RidA-family proteins are small enzymes best known for clearing reactive enamine and imine intermediates, and the target here is one of them, from an Alphaproteobacterium. The site poses a mixed chemical problem. A helix presents positive and negative side chains close together, with a phenylalanine and a glycine among them, and nearby loops add an isoleucine and threonines. A binder must satisfy the charges without wasting the greasy surface between them. The starting binder was a nanobody, a single antibody domain that reaches its target through three loops, CDR1, CDR2 and CDR3.

Both the structures and the outcomes below were computed, not measured: they are a model's own judgment of how well the two surfaces fit, and whether any of these designs really binds is unknown.

Target sequence: MKRAYPAHPAVPISKTIRAGDFIFTSAYGPWIFDPEKVVFDEVGNMLDDGTGNLEMPFEEQVHRTFGFIKDALTLENCTLADVVKCECWLTDPRDFRAFNAIYMTYFSKDPPVRSVFPMRFMFTCKVEMQVIAYKPLKE
Starting nanobody sequence: QVQLVESGGGLVRTGGSLRLSCAASGSGVRIFSAKWYRQAPGLQREWIATISSSGTIEYASSVEGRFTGSRENEETVYLYLNNLEPEDTAVYYCEVLLYGDADDYWGQGTQVTVSS

The two are predicted to dock like this:
Amino acid sequence: MKRAYPAHPAVPISKTIRAGDFIFTSAYGPWIFDPEKVVFDEVGNMLDDGTGNLEMPFEEQVHRTFGFIKDALTLENCTLADVVKCECWLTDPRDFRAFNAIYMTYFSKDPPVRSVFPMRFMFTCKVEMQVIAYKPLKE
Amino acid sequence: QVQLVESGGGLVRTGGSLRLSCAASGSGVRIFSAKWYRQAPGLQREWIATISSSGTIEYASSVEGRFTGSRENEETVYLYLNNLEPEDTAVYYCEVLLYGDADDYWGQGTQVTVSS
């Protein structure tokens, strides 16, 4: 069984998908994407990526990202305790220690399997995350 | 230890108004987002509104234009119920997602009763 929750009509992405007993989220960052705010100059350079959160400190970006993931999980009545895999991407590997300090406040018991990679994003942000949860449907 | 207290319910006549409150308490509590639900006797729980961390508020079509959500601060959100009708009679619940906490929290509910 597959159940999907669309993000925005202009964006070809789901917020969340249930596939059987597993729940998948999109990658989330600290941003709120608005496709109507995207601006290009006359030669095609992106002047505004539609996100609007460029000045947020790293720690706040991590907390916001976790919050959006929690929100996406509620669509299938899941919490972070249901997460079995967490993929994390950071722009700057020097933030890894601060990232872990915050991460541990969300995943203190039976933490999921995890990957963390340095990365340059399509959006202006310092962190993005994506999760897979496991929660069988009750009959 | 986090505690979530809903309040503001009561008995009101048709056309009346109420303000529901959802307050989270505990060390270091910060609400990321909150959702309001209601459940009338014999019916399934109905989503009413979502108050996001950005301040954006979404409403179910059944209450749009009559109900207004707001965020007081990092610990408290409100739901203003205006132009109440007997069909709005239900127990109203909030669900709160917190920063820095793996768990999500539900209140025990507050009764709203609308008389004709």
């Amino acid at each position: 069984m597959k159940r999907a929750y669309p993000a925005h009509p202009a964006v070809p992405i789901s917020k969340t998908i249930r596939a059987g007993d597993f729940i998948f989220t999109s990658a989330y960052g600290p941003w709120i994407f608005d496709p109507e705010k995207v601006v290009f100059d006359e030669v095609g350079n992106m002047l505004d990526d539609g996100t609007g959160n460029l000045e947020m400190p790293f720690e706040e970006q991590v907390h916001r990202t976790f919050g959006f993931i929690k929100d996406a999980l509620t669509l299938e009545n899941c919490t972070l305790a249901d997460v079995v895999k967490c993929e994390c991407w950071l722009t700057d590997p020097r933030d890894f220690r601060a990232f872990n300090a915050i991460y541990m406040t969300y995943f203190s018991k039976d933490p999921p399997v995890r990957s963390v990679f340095p990365m340059r994003f399509m959006f202006t942000c310092k962190v993005e995350m994506q999760v897979i949860a496991y929660k069988p449907l009750k009959e | 230890q986090v505690q979530l207290v809903e309040s503001g319910g009561g008995l009101v006549r048709t056309g009346g108004s109420l303000r529901l409150s959802c307050a989270a308490s505990g060390s270091g509590v910060r609400i990321f987002s909150a959702k309001w639900y209601r459940q009338a006797p014999g019916l399934q729980r109905e989503w009413i509104a979502t108050i996001s961390s950005s301040g954006t508020i979404e409403y179910a079509s059944s209450v749009e234009g009559r109900f207004t959500g707001s965020r007081e601060n990092e610990e408290t959100v409100y739901l203003y119920l205006n132009n109440l009708e007997p069909e709005d009679t239900a127990v109203y619940y909030c669900e709160v997602l917190l920063y820095g906490d793996a768990d999500d929290y539900w209140g025990q509910g507050t009764q709203v009763t609308v008389s004709s």

Residues are numbered sequentially along each chain, not by an antibody scheme. In the starting model, the binder's Phe32 in CDR1 lay against the target's Arg64, Gly67 and Phe68, while Lys35 hydrogen-bonded to Thr74. CDR3 did much of the remaining work: Leu97 packed on Lys70, Asp71 and Thr74, Tyr99 packed on His63, and Asp104 formed a salt bridge with Lys70. Several CDR3 backbone groups added hydrogen bonds.

The first mutation was S53D, in CDR2. For S53D, the model expected binding to rise, and the design was carried forward. Ser53 had only grazed the target's Phe68, whereas Asp53 formed a salt bridge with Arg64. The likely reason is charge: a small neutral side chain gave way to an acid beside a basic residue.

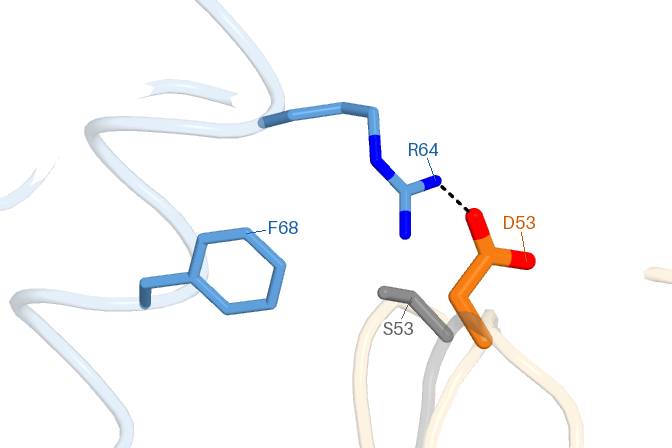
S53D, with the old side chain in gray, the new one in orange and the target's Arg64 and Phe68 in blue. The close-ups each come from a single predicted structure, whose polar contacts are dashed; some don't hold up in repeat predictions, and the text doesn't count them.

The next design changed Tyr99, in CDR3, with Y99P. With Y99P, this binder was predicted to grip the target far worse, so the S53D design remained the best so far. Tyr99 had packed on the target's His63 and Arg64; with proline the model could not settle on a reliable arrangement. Proline lacks the aromatic ring and stiffens the backbone, and either change may have contributed.

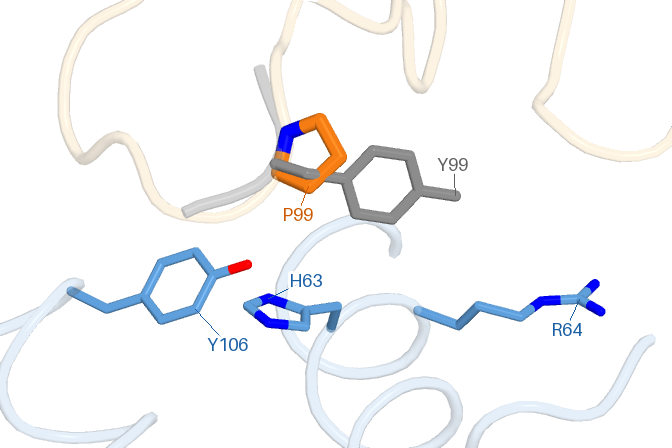
Y99P, shown with the target's His63, Arg64 and Tyr106.

F32E then replaced the aromatic residue in CDR1. If F32E were engineered into this binder, the model predicted, the target would find it a much looser partner; the mutation was dropped. Phe32 had been packing on Gly67, Phe68 and Asp71 of the target, and the glutamate version had no trustworthy pose. A plausible reason is that a charged side chain is a poor substitute for a ring against Phe68, all the more so with the acidic Asp71 close by.

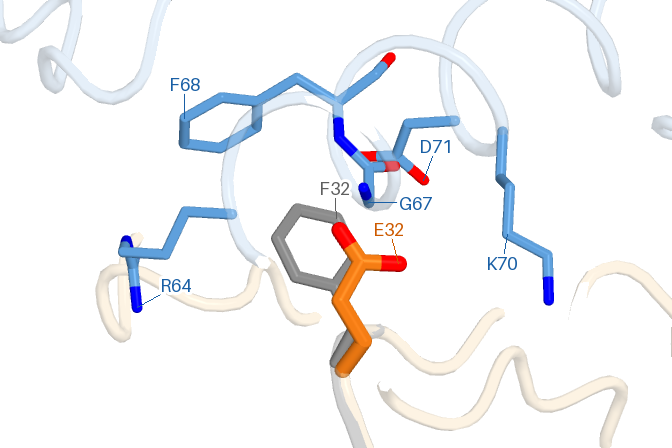
F32E, laid onto the earlier design's pose, with the target's Arg64, Gly67, Phe68, Lys70 and Asp71.

Glu95 sits at the start of CDR3, and the next mutation was E95D. Per the model, E95D probably lowered affinity for the target by a large margin, and the best design so far did not change. Glu95 had only brushed the target's Thr74, and the aspartate variant gave no dependable pose. Aspartate keeps the charge but is shorter, so length may matter here, though so light a contact cannot account for so large a drop.

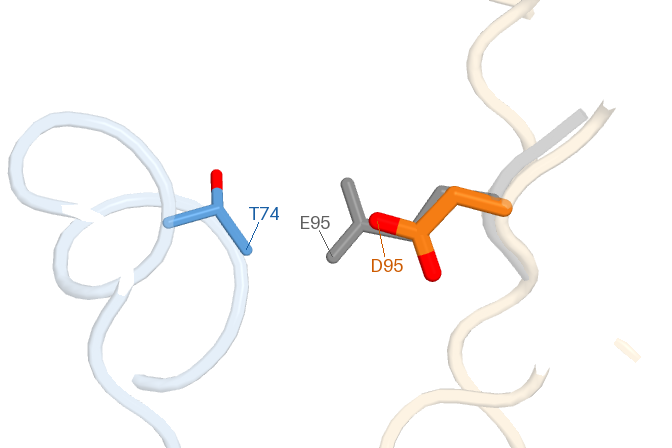
E95D, shown with the target's Thr74.

I57V was a conservative mutation in CDR2. The I57V variant was a keeper, predicted to bind the target better, and it became the best design so far. Neither Ile57 nor Val57 steadily touched the target, and the one listed change elsewhere was a loss, that of Phe32's packing on Asp71. The contacts therefore do not explain the gain; a subtle effect within the binder is possible, but nothing here shows it.

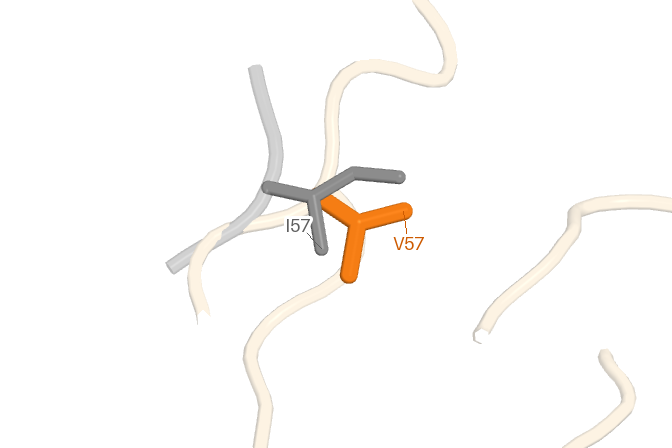
I57V, where no target residue lies close enough to be drawn.

S54D placed an acid next door to Asp53. For S54D, the model expected binding to fall, and the mutation was not kept. Ser54 had made no steady contact with the target, and Asp54 achieved only a glancing approach to Ile32 and Arg64. Asp53 already formed a salt bridge with Arg64, so a second negative charge alongside it may have brought more repulsion than benefit.

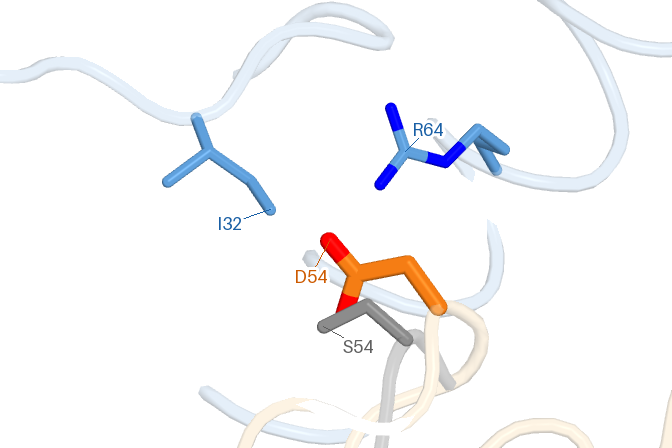
S54D, shown with the target's Ile32 and Arg64.

D53F returned to the position changed first. With D53F, this binder was predicted to grip the target better, and phenylalanine was carried forward at 53. The salt bridge to Arg64 was lost, but Phe53 packed on Ile32, Arg64 and Phe68 together. Elsewhere, Ala102 gained a backbone hydrogen bond with the target's Leu80, while Leu98 lost one to Lys70. Broad contact from a large aromatic side chain probably outweighed the single charge pair.

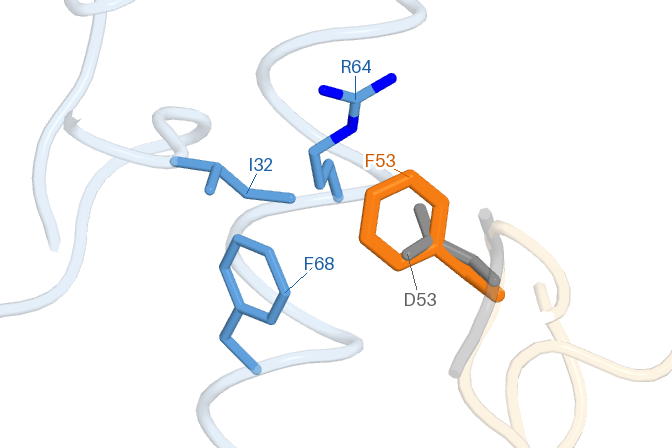
D53F, shown with the target's Ile32, Arg64 and Phe68.

A102P altered the CDR3 residue that had just gained that bond. If A102P were engineered into this binder, the target was predicted to find it a much looser partner, and alanine stayed. Pro102 packed on the target's Tyr106 but lost the backbone hydrogen bond with Leu80. Proline has no backbone N–H, which plausibly explains the lost bond; new contacts by Phe32 and Lys35 did not compensate.

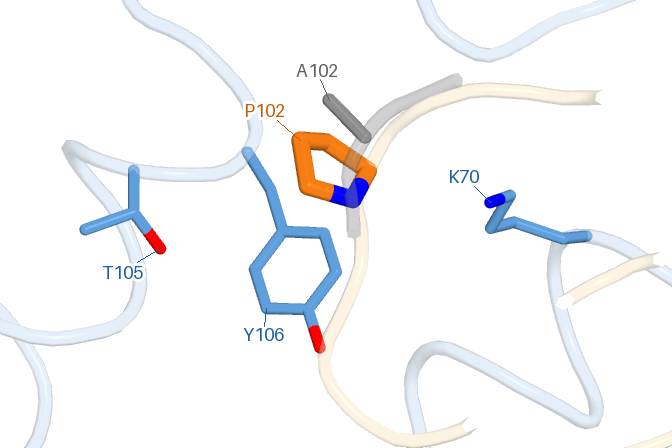
A102P, with the old binder laid onto the new pose, beside the target's Lys70, Thr105 and Tyr106.

F53L asked whether any greasy side chain would do at 53. Per the model, F53L probably lowered affinity for the target by a large margin, so phenylalanine was retained. Leu53 still packed on Arg64 and Phe68 but no longer on Ile32. Ala102's bond with Leu80 and Asp104's packing on Thr79 also vanished, despite gains elsewhere, including a salt bridge from the binder's Arg30 to Glu60. Leucine is smaller and not aromatic, so it probably covered this patch less well.

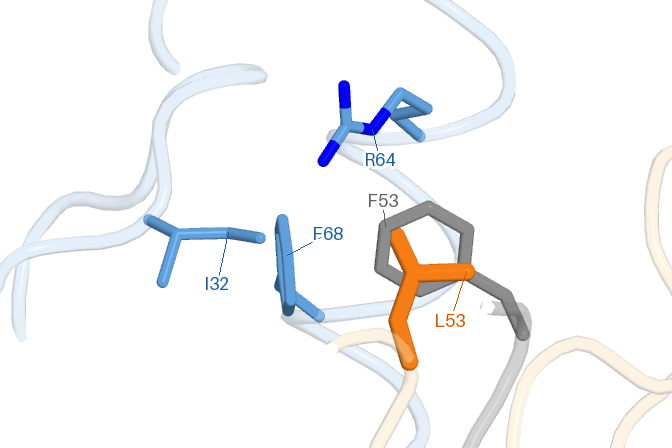
F53L, shown with the target's Ile32, Arg64 and Phe68.

S33T was a small change in CDR1. The S33T variant brought no predicted gain and no loss, so the best design so far stood. Ser33 had hydrogen-bonded to the target's Asp71, and Thr33 did the same. Lys35 exchanged its salt bridge with Asp71 for a hydrogen bond to Thr74. Both side chains at 33 carry a hydroxyl, which may be why the swap was tolerated.

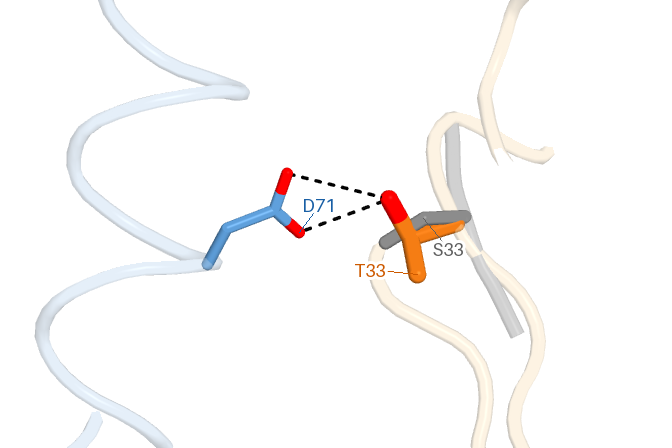
S33T, shown with the target's Asp71.

S33H tried a larger ring at the same position. For S33H, the model expected binding to hold, and serine was kept. His33 retained the hydrogen bond to Asp71 and added packing on Phe68, while Leu98 regained its backbone bond to Lys70. The extra contacts did not register as better binding; preserving the polar link to Asp71 may be what matters most at 33.

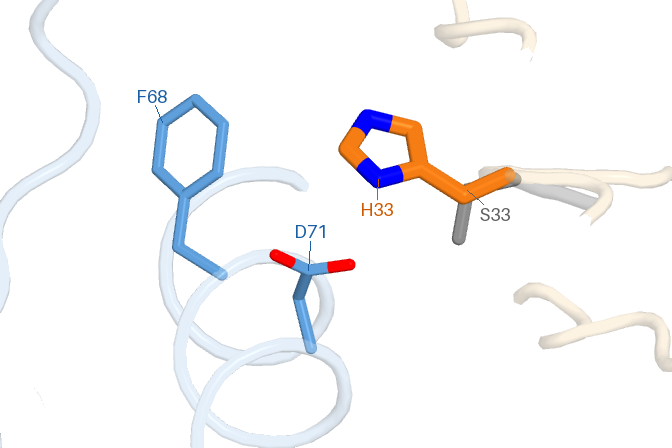
S33H, shown with the target's Phe68 and Asp71.

D103G removed a CDR3 side chain. With D103G, this binder was predicted to grip the target far worse, and the mutation was dropped. Asp103 had used its backbone to hydrogen-bond to the target's Lys70; Gly103 scarcely reached it. Lys35's contacts with Asp71 and Thr74 changed too, and Ala102 lost its bond with Leu80. Glycine makes a backbone more flexible, which may have loosened the loop.

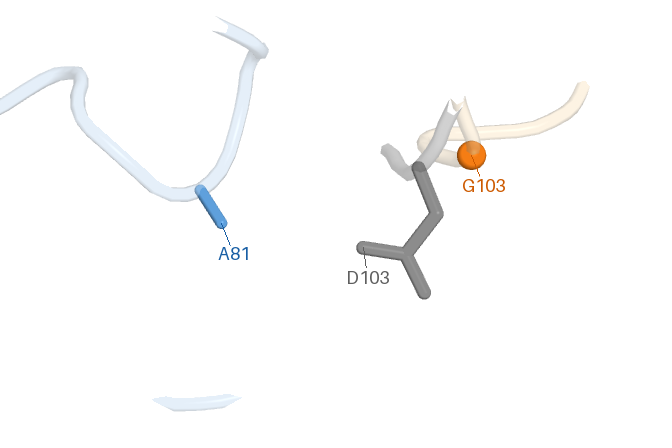
D103G, shown with the target's Ala81.

G100F went the other way, adding a large side chain where CDR3 had none. If G100F were engineered into this binder, the model predicted, the target would find it a much looser partner, and glycine remained. Phe100 kept the backbone hydrogen bond to Tyr106 and even packed on His63 and Thr105. The contacts alone would not foretell this result; the ring's bulk may have strained the loop.

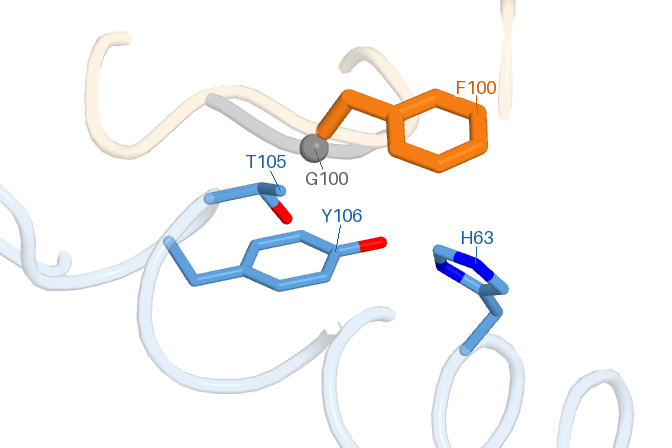
G100F, shown with the target's His63, Thr105 and Tyr106.

L97F enlarged another CDR3 side chain. Per the model, L97F probably lowered affinity for the target by a large margin, and leucine stayed. Leu97 had nestled against Lys70, Asp71 and Thr74, but the phenylalanine version had no pose the model could trust. The wider ring was perhaps too big for a space that leucine filled.

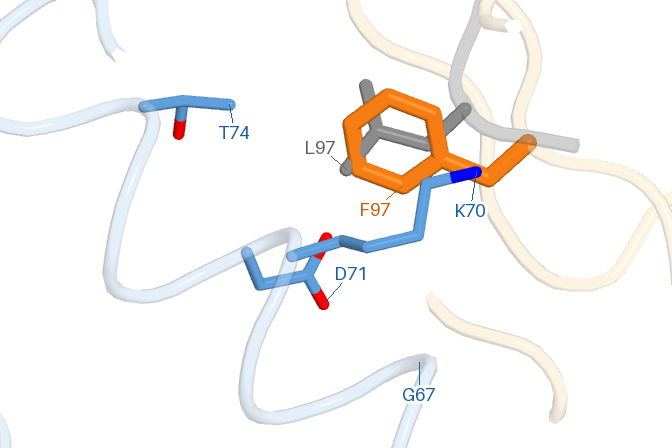
L97F, shown with the target's Gly67, Lys70, Asp71 and Thr74.

Y99F took only the hydroxyl from Tyr99. The Y99F variant was a drop, predicted to bind the target worse, though not by the margin seen with proline. Phe99 packed on His63 and also on Arg64, yet Lys35's salt bridge with Asp71, Ala102's bond with Leu80 and Asp104's packing on Thr79 all disappeared. The hydroxyl's polarity may therefore help, even though it had no listed hydrogen bond to the target.

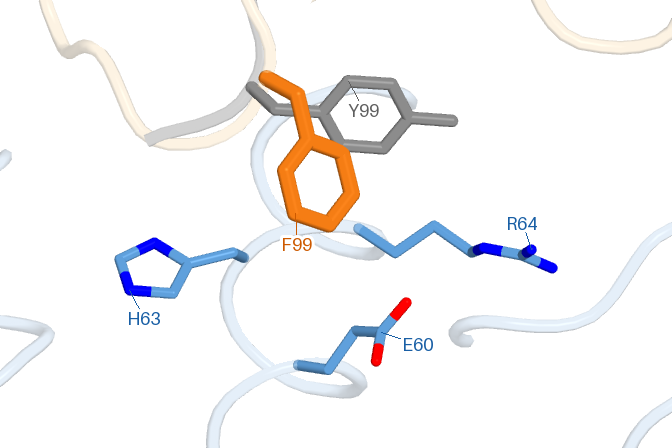
Y99F, with the old binder laid onto the new pose, beside the target's Glu60, His63 and Arg64.

D101K reversed a charge in CDR3. For D101K, the model expected binding to fall, so aspartate was kept. The backbone of residue 101 hydrogen-bonded to the target's Lys70 before and after. What changed was the side chain, and a positive charge brought near Lys70 would be expected to repel it.

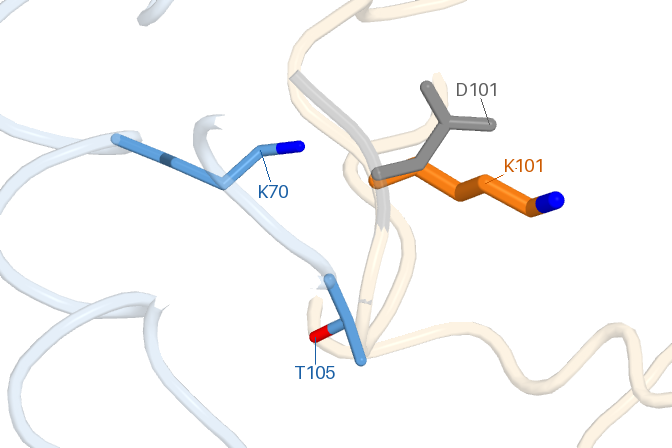
D101K, shown with the target's Lys70 and Thr105.

F53Y kept the ring at 53 and added a hydroxyl. With F53Y, this binder was predicted to grip the target about the same, and phenylalanine was retained. Tyr53 packed on Ile32, Arg64 and Phe68 just as Phe53 had, and gained a hydrogen bond to Arg64. The shared aromatic ring probably supplies most of the value here.

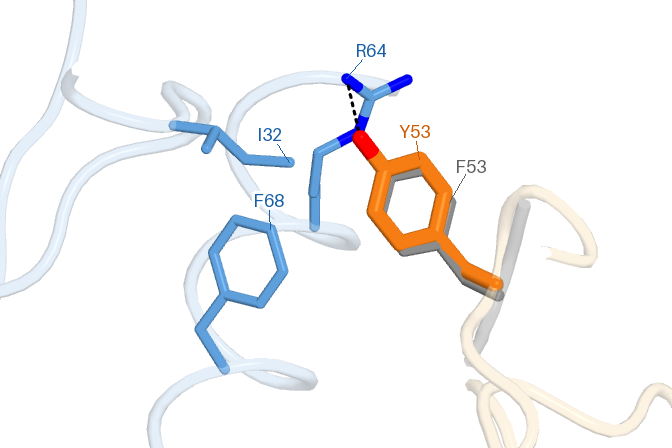
F53Y, shown with the target's Ile32, Arg64 and Phe68.

E95L revisited the start of CDR3. If E95L were engineered into this binder, the target was predicted to find it a tighter partner, and the mutation was carried forward. Leu95 only skimmed Thr74, as Glu95 had, so the contacts do not explain the gain. Perhaps an uncharged, greasy side chain simply suits these surroundings better.

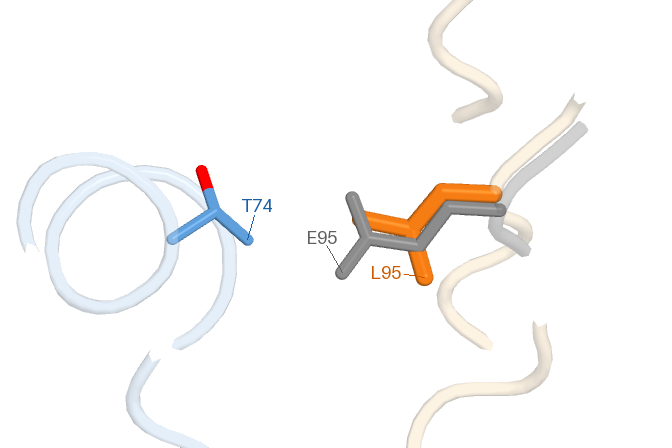
E95L, shown with the target's Thr74.

That last design was the best overall, predicted to bind far better than the starting nanobody. It differs from the start by S53F, I57V and E95L.

Final nanobody sequence: QVQLVESGGGLVRTGGSLRLSCAASGSGVRIFSAKWYRQAPGLQREWIATISFSGTVEYASSVEGRFTGSRENEETVYLYLNNLEPEDTAVYYCLVLLYGDADDYWGQGTQVTVSS

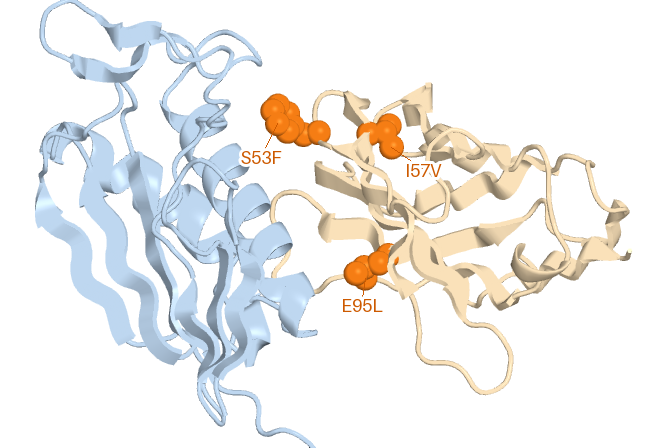
The whole final complex, with the target in pale blue, the binder in pale orange and the changed side chains as orange spheres.

Taken together, the predictions favor a binder that lays an aromatic ring across Ile32, Arg64 and Phe68 of the target. At position 53, phenylalanine and tyrosine served about equally, leucine fell well short, and aspartate was an improvement on serine but not the best choice. Phe32 extends the greasy contact over Gly67 and Phe68, and glutamate was a poor replacement. Beside these rings, Asp71 wants a polar partner: serine, threonine and histidine all served at 33, and Lys35, never varied itself, adds a salt bridge.

CDR3 calls for restraint. The predictions favor leucine at 97, tyrosine at 99, glycine at 100 and alanine at 102, with aspartates at 101 and 103 whose backbones bond to Lys70. Asp104, also untested, pairs with that lysine by charge. What to avoid is proline at 99 or 102, added bulk at 97 or 100, glycine at 103, a positive charge at 101 and an extra acid at 54. Leucine at 95 and valine at 57 are favored too, but for reasons the contacts do not reveal, and the aspartate at 95 was judged in an earlier background than the leucine.